# Recognition of Klebsiella YtfP by an Antibody Fv

The starting design was an antibody Fv set against YtfP, a gamma-glutamylcyclotransferase family protein from Klebsiella.

Target sequence: MFTAVYDANKATATGWTNAQWLGAHSVDDYQLYSLGHYPGAVPGEGTVHGEVYRIDASTLAELDALRTKGGEYARHLIQTPYGSAWMYVYQRSVEGCTLIANGNWLDRDQY

Starting design: VH: QVQLVQSGAEVKKPGASVKVSCETSGYTGKSKPISWVRQAPGHGLEWMGWIIAYYGATNYAQKLQGRVTMTTDTSTSTAYMELRSLRSDDTAVYYCARGANSDVLLAYWGQGTLVTVSS VL: DIQMTQSPSSVSASVGDRVTITCRASQGIIQALAWFQHKPGKAPKLLIYAANRLQSGVPSRFSGSGSGTDFTLTISSLQPEDFATYYCQQLMGQTYTFGQGTRLEIK

Backbone model:
């Protein structure tokens, strides 16, 4: 069984077994923060840029185990041109974290 | 606050077309989907399709393929649903709905538009 | 399209009762499921999303459970304002079909 997942410009996709790239997608009404080694997308005025991947159930289970521990991220369904996709939305405070104003994780070192 | 305000009730004859409008306040992102849902008298909710304005992307319920067109006008923050070749079983209340933050959830709904198709 | 089948079609219950409504998907949808309340003359109201998450402003007596193909909406202590028709909706992939509805009536 397959589903789709959203990733902010390959921030975590390199660890996804059997993932298939579907295409680029930008998500409105989210802001992107750097949490250090990981991005955190939170609701807010802004746009996040990323990609949609088709993944299997085991990959989704691995992402859930990694991301949702202690309630740090929650899965939300977003709509993309490729259909619905799971987006991990950061659930904790971003106070003191760096805002990546252009929404592009690849530019995080410029902020 | 997001609010969706739909056009008024319509009475049509079989074979005609109807175009229902849905004006959104607080609609600031073009990538947020707008969905259309209808309910015929005595029946349940029926999903008709969605549109994402930024991409021009649409997807329609299989039974409506070829008869429905969904569009947007971003200058007026208005979504449209046009249903062609109307039949009596297209009599229904038509709703527009959308989520928040580009999600698929139908958290905000219009008030509904009654379309009556009678011979 | 993924078919959603609700049970029961209707239920009669009294204020204070615990009510459960089920929804079955024709194929796995993980947790891509929402529950709605619909009253005559009003727009549907979102209650539960992602199978088990409570929408803002919805009373905590509503809860959802399930994953894969089998899902349940529970109202723990029925209130007078809860008499309505309830729908599940799958949100997997590109089409987002509803169940046929469950009418909850006063006994």
């Amino acid at each position: 069984m397959f589903t789709a997942v959203y990733d902010a410009n390959k921030a975590t996709a390199t660890g996804w077994t059997n993932a298939q790239w579907l295409g680029a997608h930008s998500v409105d009404d989210y802001q992107l923060y750097s949490l250090g080694h990981y991005p955190g997308a939170v609701p807010g005025e802004g746009t996040v840029h990323g990609e949609v991947y088709r993944i299997d159930a085991s990959t989704l289970a691995e992402l859930d185990a990694l991301r949702t521990k202690g309630g740090e991220y929650a899965r939300h369904l977003i709509q993309t041109p490729y259909g619905s996709a799971w987006m991990y939305v950061y659930q904790r405070s971003v106070e003191g974290c760096t805002l990546i104003a252009n929404g592009n994780w690849l530019d995080r070192d410029q902020y | 606050q997001v609010q969706l305000v739909q056009s008024g009730a319509e009475v049509k004859k079989p074979g005609a077309s109807v175009k229902v409008s849905c004006e959104t306040s607080g609609y600031t992102g073009k990538s947020k989907p707008i969905s259309w849902v209808r309910q015929a008298p005595g029946h349940g909710l029926e999903w008709m399709g969605w549109i994402i304005a930024y991409y021009g992307a649409t997807n329609y319920a299989q039974k409506l393929q070829g008869r429905v067109t969904m569009t947007t006008d971003t200058s007026t923050s208005t979504a449209y649903m046009e249903l062609r070749s109307l039949r009596s079983d297209d009599t229904a209340v038509y709703y527009c709905a959308r989520g928040a933050n580009s999600d698929v959830l139908l958290a905000y709904w219009g008030q509904g538009t009654l379309v009556t198709v009678s011979s | 399209d993924i078919q959603m089948t609700q049970s029961p079609s209707s239920v009669s219950a009294s204020v204070g009762d615990r009510v459960t409504i089920t929804c079955r998907a024709s194929q796995g949808i993980i947790q891509a499921l929402a529950w709605f309340q619909h009253k005559p003359g009003k727009a549907p109201k979102l209650l539960i999303y992602a199978a088990n998450r409570l929408q803002s402003g919805v009373p905590s007596r509503f809860s959802g459970s399930g994953s894969g193909t089998d899902f349940t909406l529970t109202i723990s202590s029925l209130q007078p304002e809860d008499f309505a028709t309830y729908y599940c909706q799958q949100l997997m992939g590109q089409t987002y079909t509803f169940g046929q509805g469950t009418r909850l009536e006063i006994k």

Nothing was measured in a laboratory: every structure and every outcome came from computational prediction. Antibody residues are marked HC (heavy chain) or LC (light chain), and unmarked residues belong to the target. Numbering runs sequentially along each chain.

The Fv straddled the target's R75–Q79 strand, the following loop, and the strand bearing S84 and W86. The heavy chain met the acidic D28 and D29, covered Q79 through P81, and formed backbone hydrogen bonds to L77 and Q79. On the light chain, CDR-L1 lay against M1, T3, L60, R75 and W86, while CDR-L3 hydrogen-bonded to Q79 and S84. Each new design was compared with its parent, the best design up to that point.

## 1. LC Q94->R/LC Y96->L

This pair of CDR-L3 swaps came out far behind the starting design in the prediction. In the parent, LC Q94 rested on Y82, while LC Y96 lay against Q79 and S84 and hydrogen-bonded to Q79. Leucine cannot supply that bond, but the new design could not be placed reliably, so its contacts were unknown.

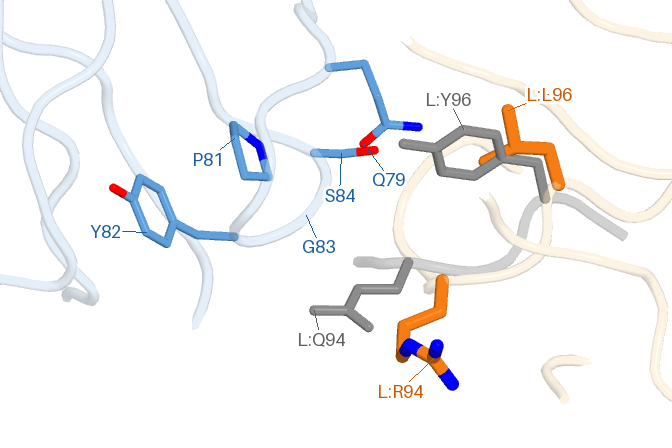
LC Q94->R/LC Y96->L near Q79, Y82 and S84, with old side chains in gray, new ones in orange and target residues in blue. Only one of the repeated predictions is pictured each time, with dashes for its possible hydrogen bonds; the text goes by what most predictions agree on, which may be fewer bonds.

## 2. HC N101->D/HC V104->T

The prediction put these two CDR-H3 swaps behind the parent. HC N101 had packed against D29 and Y30, whereas the aspartate only grazed D29, perhaps because like charges repel. HC V104 had touched L77 and Q79 and shared a backbone hydrogen bond with L77. Threonine, similar in shape but more polar, kept no stable contact. Either loss could have mattered.

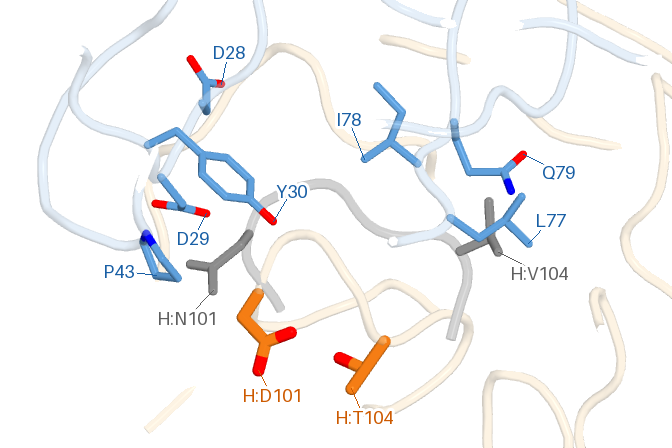
HC N101->D/HC V104->T with D29, Y30, L77 and Q79.

## 3. HC K30->R/HC S102->A

With one swap in CDR-H1 and one in CDR-H3, this design came out ahead in the prediction and became the parent. HC K30 had scarcely reached D28, but the arginine packed against it and hydrogen-bonded to it through its own backbone. HC A102 gave up the serine's bond to the D28 backbone, kept the backbone bond with Q79, and added nonpolar contact with I78. The gain could not be assigned to one swap.

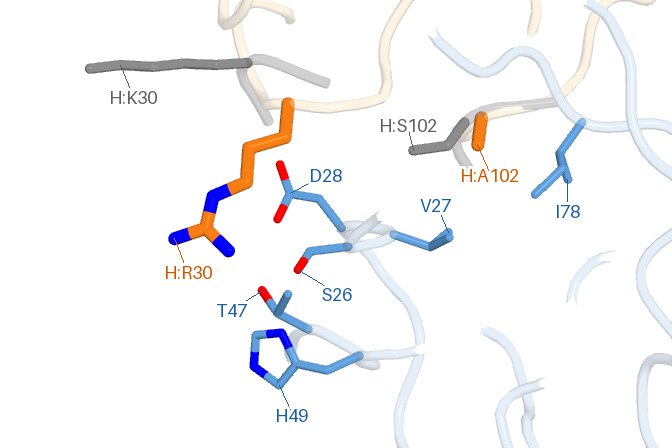
HC K30->R/HC S102->A beside S26, D28 and I78.

## 4. HC A57->Y

Enlarging this CDR-H2 alanine left the design behind in the prediction. Both side chains rested on P81, but with tyrosine present, HC W50 lost its own contact with that proline. The ring may have crowded the residues around the target's loop, at a cost that a new salt bridge from HC R30 to D28 did not offset.

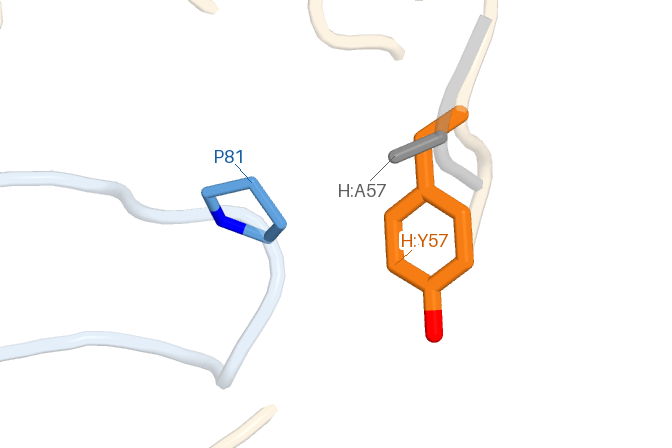
HC A57->Y next to P81.

## 5. LC G28->R/LC Q94->D

These two charged swaps fell far behind in the prediction. In CDR-L1, the arginine packed against M1, which the glycine had only brushed. In CDR-L3, LC Q94 had rested on Y82 and, in this parent, bonded to its backbone; the aspartate kept only a faint contact with G83. Losing Y82 was a plausible cause, though replacing a flexible glycine may also have hurt.

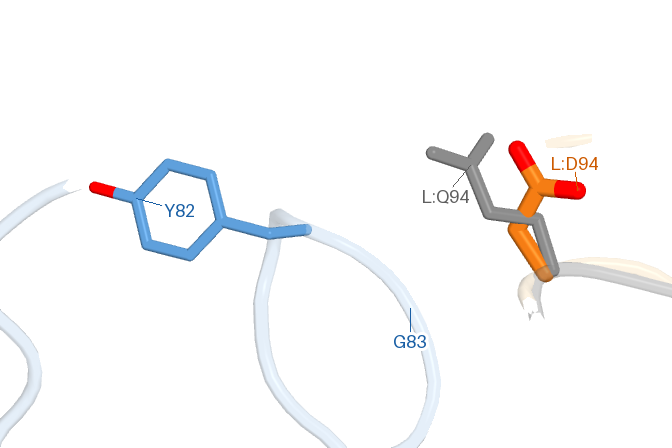
LC Q94->D with Y82 and G83.

## 6. HC D103->G/LC L91->F

Swapping one residue in each CDR3 loop put the design far behind in the prediction. HC D103 had lightly touched H76, L77 and I78, and the backbone of LC L91 had bonded to S84. No dependable model of the new complex emerged. Glycine might have loosened CDR-H3, or phenylalanine might have been too bulky.

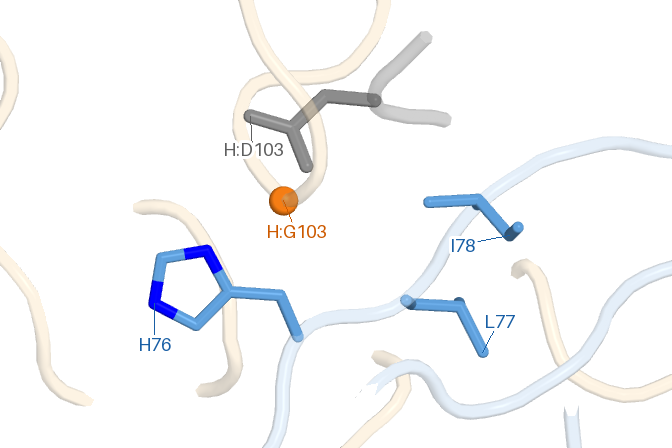
HC D103->G alongside H76, L77 and I78.

## 7. LC A32->V/LC G93->R

The design with these two small residues enlarged came out far behind in the prediction. LC A32 had sat against W86, and LC G93 had hydrogen-bonded to S84 through its backbone. Such close approaches probably left little room for larger side chains, although the new design's position was too uncertain to show a clash.

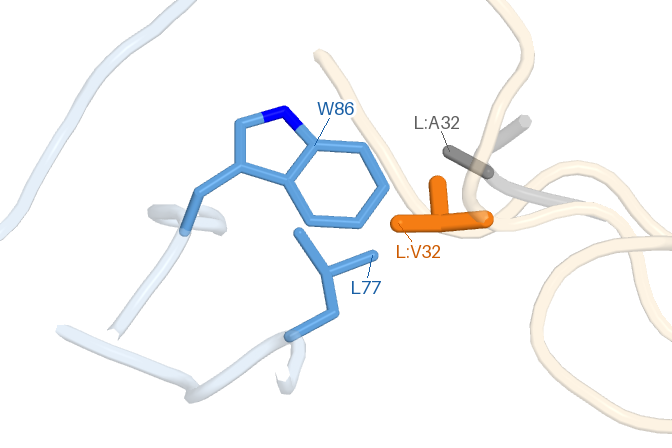
LC A32->V near L77 and W86, with the variant laid onto the earlier design's pose.

## 8. LC I30->N

This single CDR-L1 swap sent the design far behind in the prediction. Isoleucine had fitted against a largely nonpolar patch formed by M1, T3, L60 and W86, of which asparagine retained only W86. LC Q94 also lost its bond to the Y82 backbone. An amide is costly to bury without hydrogen-bonding partners, so the patch appeared to call for a hydrocarbon side chain.

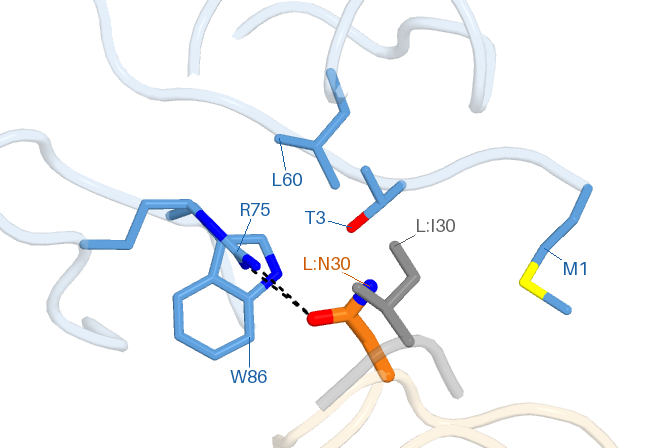
LC I30->N among M1, T3, L60 and W86.

## 9. LC R53->G

Removing this CDR-L2 side chain brought the design out ahead in the prediction, and the swap was carried forward. The arginine had only skimmed A74, R75 and H76, and glycine made no lasting contact. Across the interface, HC R30 gained a salt bridge to D28, and HC S31 gained hydrogen bonds to H25 and the Q79 backbone. One possible reason for the improvement was relief of charge repulsion near R75.

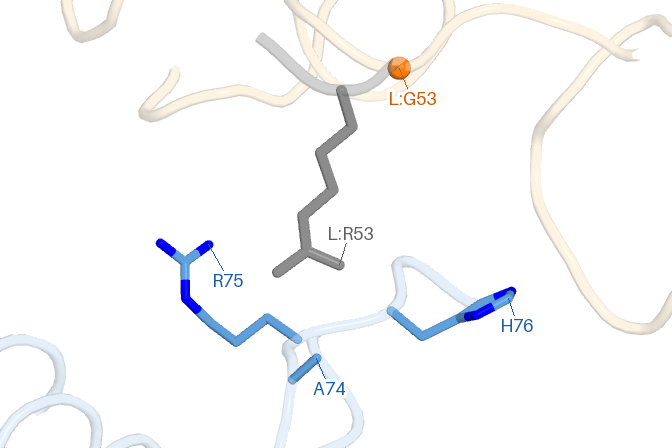
LC R53->G with A74, R75 and H76.

## 10. LC Y96->S

Serine in place of this CDR-L3 tyrosine came out far behind in the prediction. The tyrosine had packed against Q79 and S84, hydrogen-bonding to Q79 and the S84 backbone. Serine kept a hydroxyl but held none of these contacts, presumably for lack of reach. Packing on P81, S84 and M1 by other antibody residues was also lost. As in design 1, removing the ring went with a large setback, and here the swap stood alone.

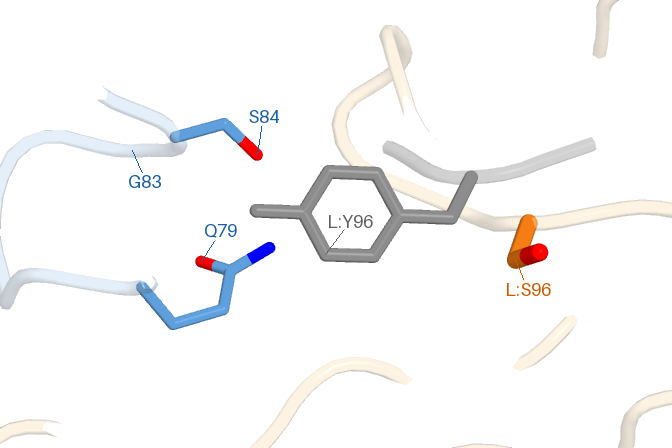
LC Y96->S beside Q79, G83 and S84.

## 11. LC Q31->E/LC L91->V

Together these light-chain swaps came out ahead in the prediction, and both passed into the new parent. LC Q31 had been only loosely touching R75 and W86, whereas glutamate formed a salt bridge with R75. LC V91 preserved the backbone bond to S84. Elsewhere, HC D103 gained packing and a hydrogen bond at H76, while HC S31 lost its bonds to H25 and Q79. The new charge pair was the most evident explanation, but valine's share was not isolated.

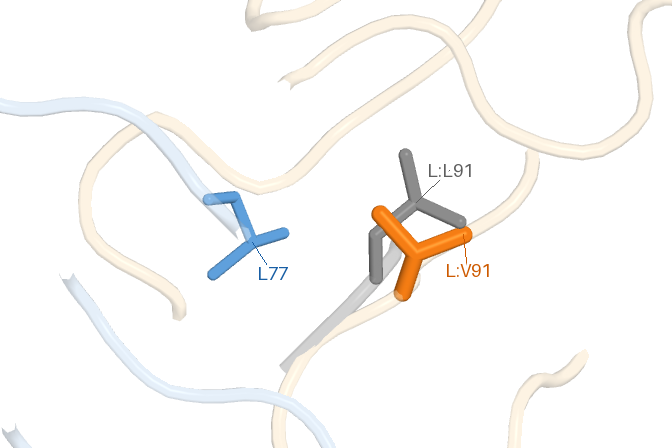
LC L91->V next to L77.

## 12. LC I30->L

Leucine came out level with isoleucine in the prediction, and the parent was kept. It covered the same M1, T3, L60 and W86, and LC M92 picked up contact with T3. Set beside the asparagine of design 8, this suggested that nonpolar bulk mattered more here than the position of the branch.

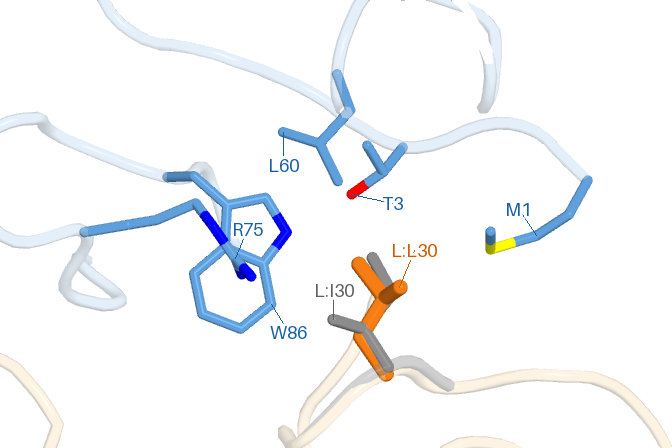
LC I30->L among M1, T3, L60 and W86.

## 13. HC L105->S/LC V91->R

In the prediction, this pair of CDR3 swaps finished far behind the parent. Serine lost the contact that HC L105 had made with Q79, while LC R91 still bonded to S84 through its backbone. HC D103 also lost its hold on H76 and its backbone pairing with L77. Either polar replacement may have unsettled CDR-H3 along the target strand.

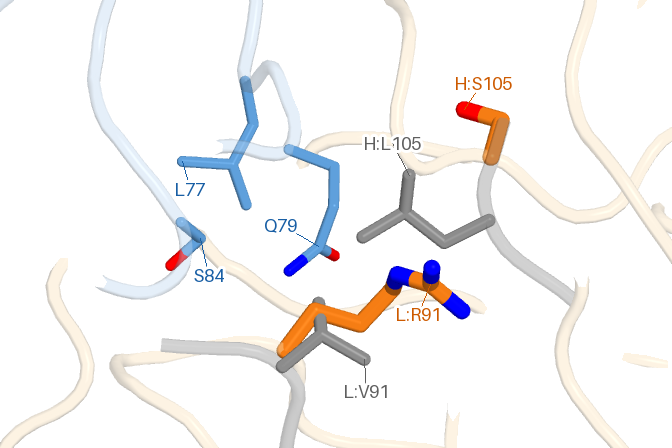
HC L105->S/LC V91->R with L77, Q79 and S84.

## 14. HC W50->H/LC E31->Y

These swaps in CDR-H2 and CDR-L1 came out far behind in the prediction. HC W50 had leaned on P81, but the smaller histidine merely brushed Q79. LC Y31 packed against R75 and W86 and bonded to the R75 backbone, at the expense of the salt bridge. The new contacts apparently could not make up for the lost charge pair, the lost tryptophan, or both.

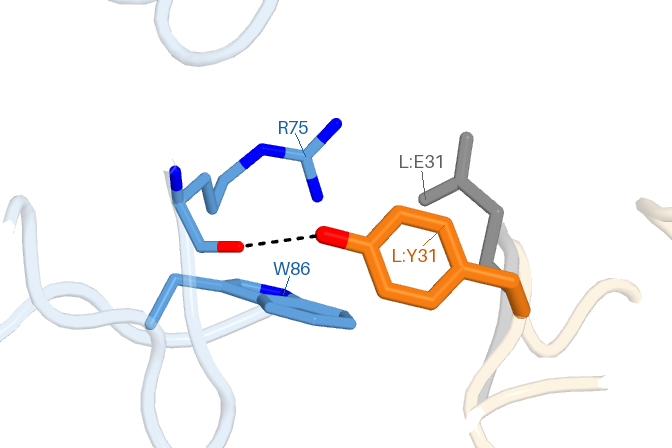
LC E31->Y beside R75 and W86.

## 15. LC M92->L

This conservative CDR-L3 swap ran about even with the parent in the prediction and was not retained. Methionine had rested on M1, and leucine rested on W86 instead. One nonpolar contact seemed to substitute for another within the same patch.

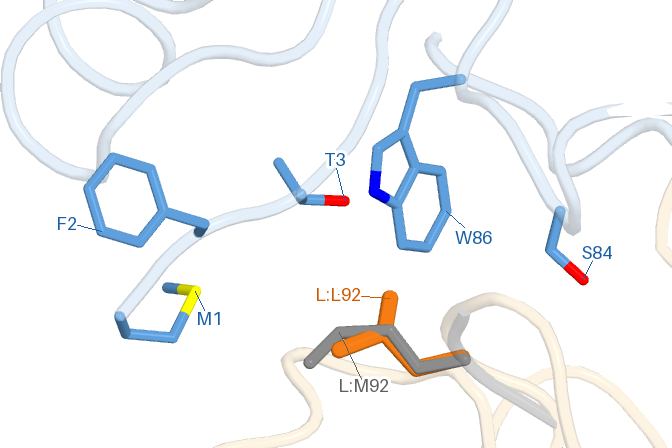
LC M92->L near M1, T3 and W86.

## 16. LC E31->R

Reversing this CDR-L1 charge dropped the design far behind in the prediction. Glutamate had formed the salt bridge with R75, and with arginine there the Fv had no reliable placement. Repulsion between the two arginines was a likely cause, consistent with the preference for an acid suggested by designs 11 and 14.

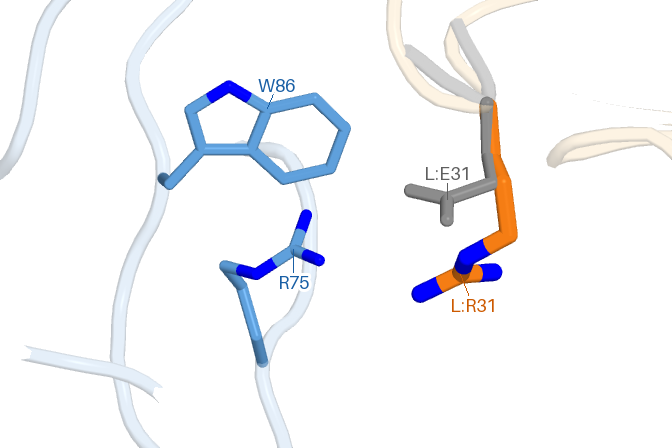
LC E31->R near R75 and W86, with the variant laid onto the earlier design's pose.

## 17. HC D103->Y/LC G28->D

The prediction placed these CDR-H3 and CDR-L1 swaps far behind the parent. HC D103 had packed against H76 and hydrogen-bonded to both H76 and the L77 backbone; tyrosine kept only the packing. LC D28 settled against M1, while LC M92 lost contact with it. The missing hydrogen bonds offered one explanation, but the glycine had also been replaced in design 5 and could have contributed to both setbacks.

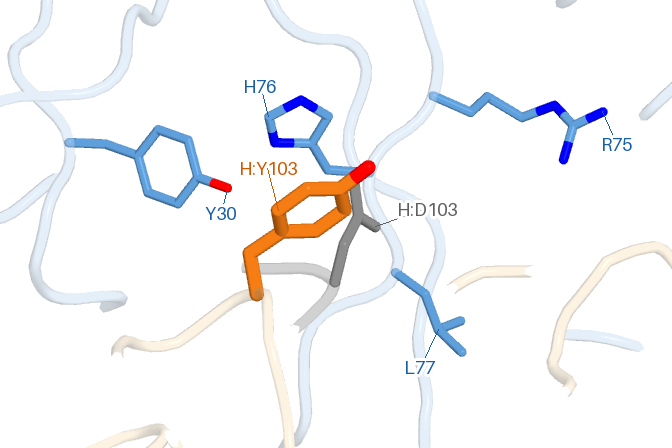
HC D103->Y with H76 and L77, with the old binder laid onto the new pose.

## 18. HC P33->S/HC L105->Y

These two heavy-chain swaps came out level in the prediction, leaving the parent in place. HC S33 kept the proline's packing on Q79 and added a hydrogen bond, whereas HC Y105 left Q79 and only grazed L77. HC D103 lost its H76 contacts and backbone pairing with L77, but HC S31 regained bonds to H25 and Q79, and HC W50 again touched Q79. Gains and losses may have cancelled.

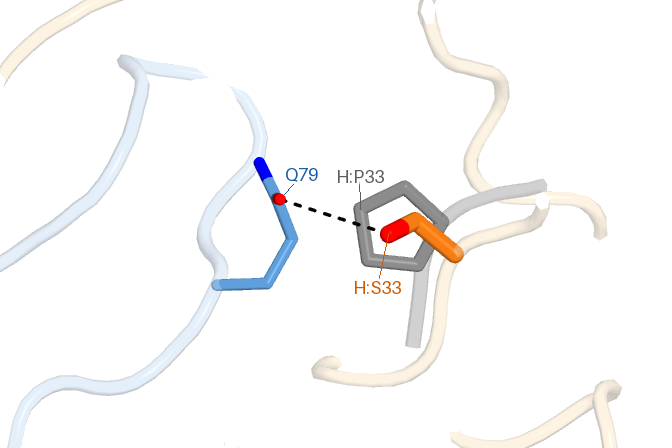
HC P33->S next to Q79.

## The resulting design

Design 11 was the best overall and came out far ahead of the start in the prediction, with a confidently modelled interface. It carried HC K30->R/HC S102->A and LC Q31->E/LC R53->G/LC L91->V.

Final design: VH: QVQLVQSGAEVKKPGASVKVSCETSGYTGRSKPISWVRQAPGHGLEWMGWIIAYYGATNYAQKLQGRVTMTTDTSTSTAYMELRSLRSDDTAVYYCARGANADVLLAYWGQGTLVTVSS VL: DIQMTQSPSSVSASVGDRVTITCRASQGIIEALAWFQHKPGKAPKLLIYAANGLQSGVPSRFSGSGSGTDFTLTISSLQPEDFATYYCQQVMGQTYTFGQGTRLEIK

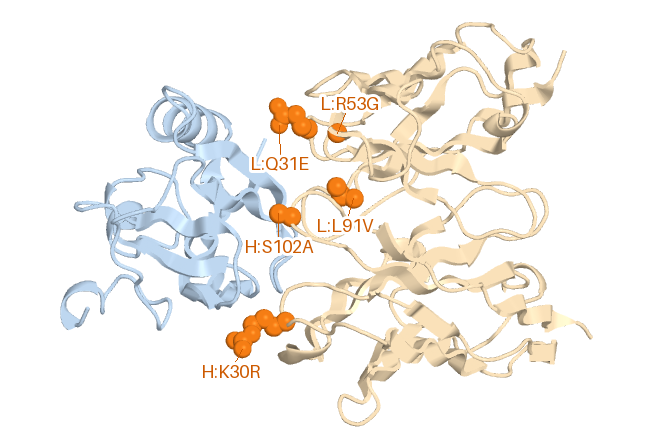
The whole final complex, with the target in pale blue, the antibody in pale orange and side chains that differ from the start as orange spheres.

## What the predictions favored

The clearest preferences, each supported by a single swap, lay in the light chain. The patch of M1, T3, L60 and W86 favored isoleucine or leucine at LC 30 over asparagine. R75 favored glutamate at LC 31 over arginine, and at nearby LC 53 glycine did better than arginine. Q79 and S84 favored tyrosine at LC 96, which combined packing with hydrogen bonding. LC 92 accepted either methionine or leucine.

Evidence on the heavy chain came mostly from paired swaps and was less certain. The favored arrangement set basic HC R30 and HC K32 against D28 and D29, and surrounded P81 with HC W50, HC I52, HC Y55 and a small HC A57. HC D103 bonded to H76 and L77, although design 18 shed much of that contact without a net penalty.

The predictions argued against a polar residue at LC 30, positive charge near R75, a shortened LC 96 and a large ring at HC 57. More tentatively, they discouraged enlarging LC G28, LC A32 or LC G93, placing phenylalanine or arginine at LC 91, and putting a charge at LC 94.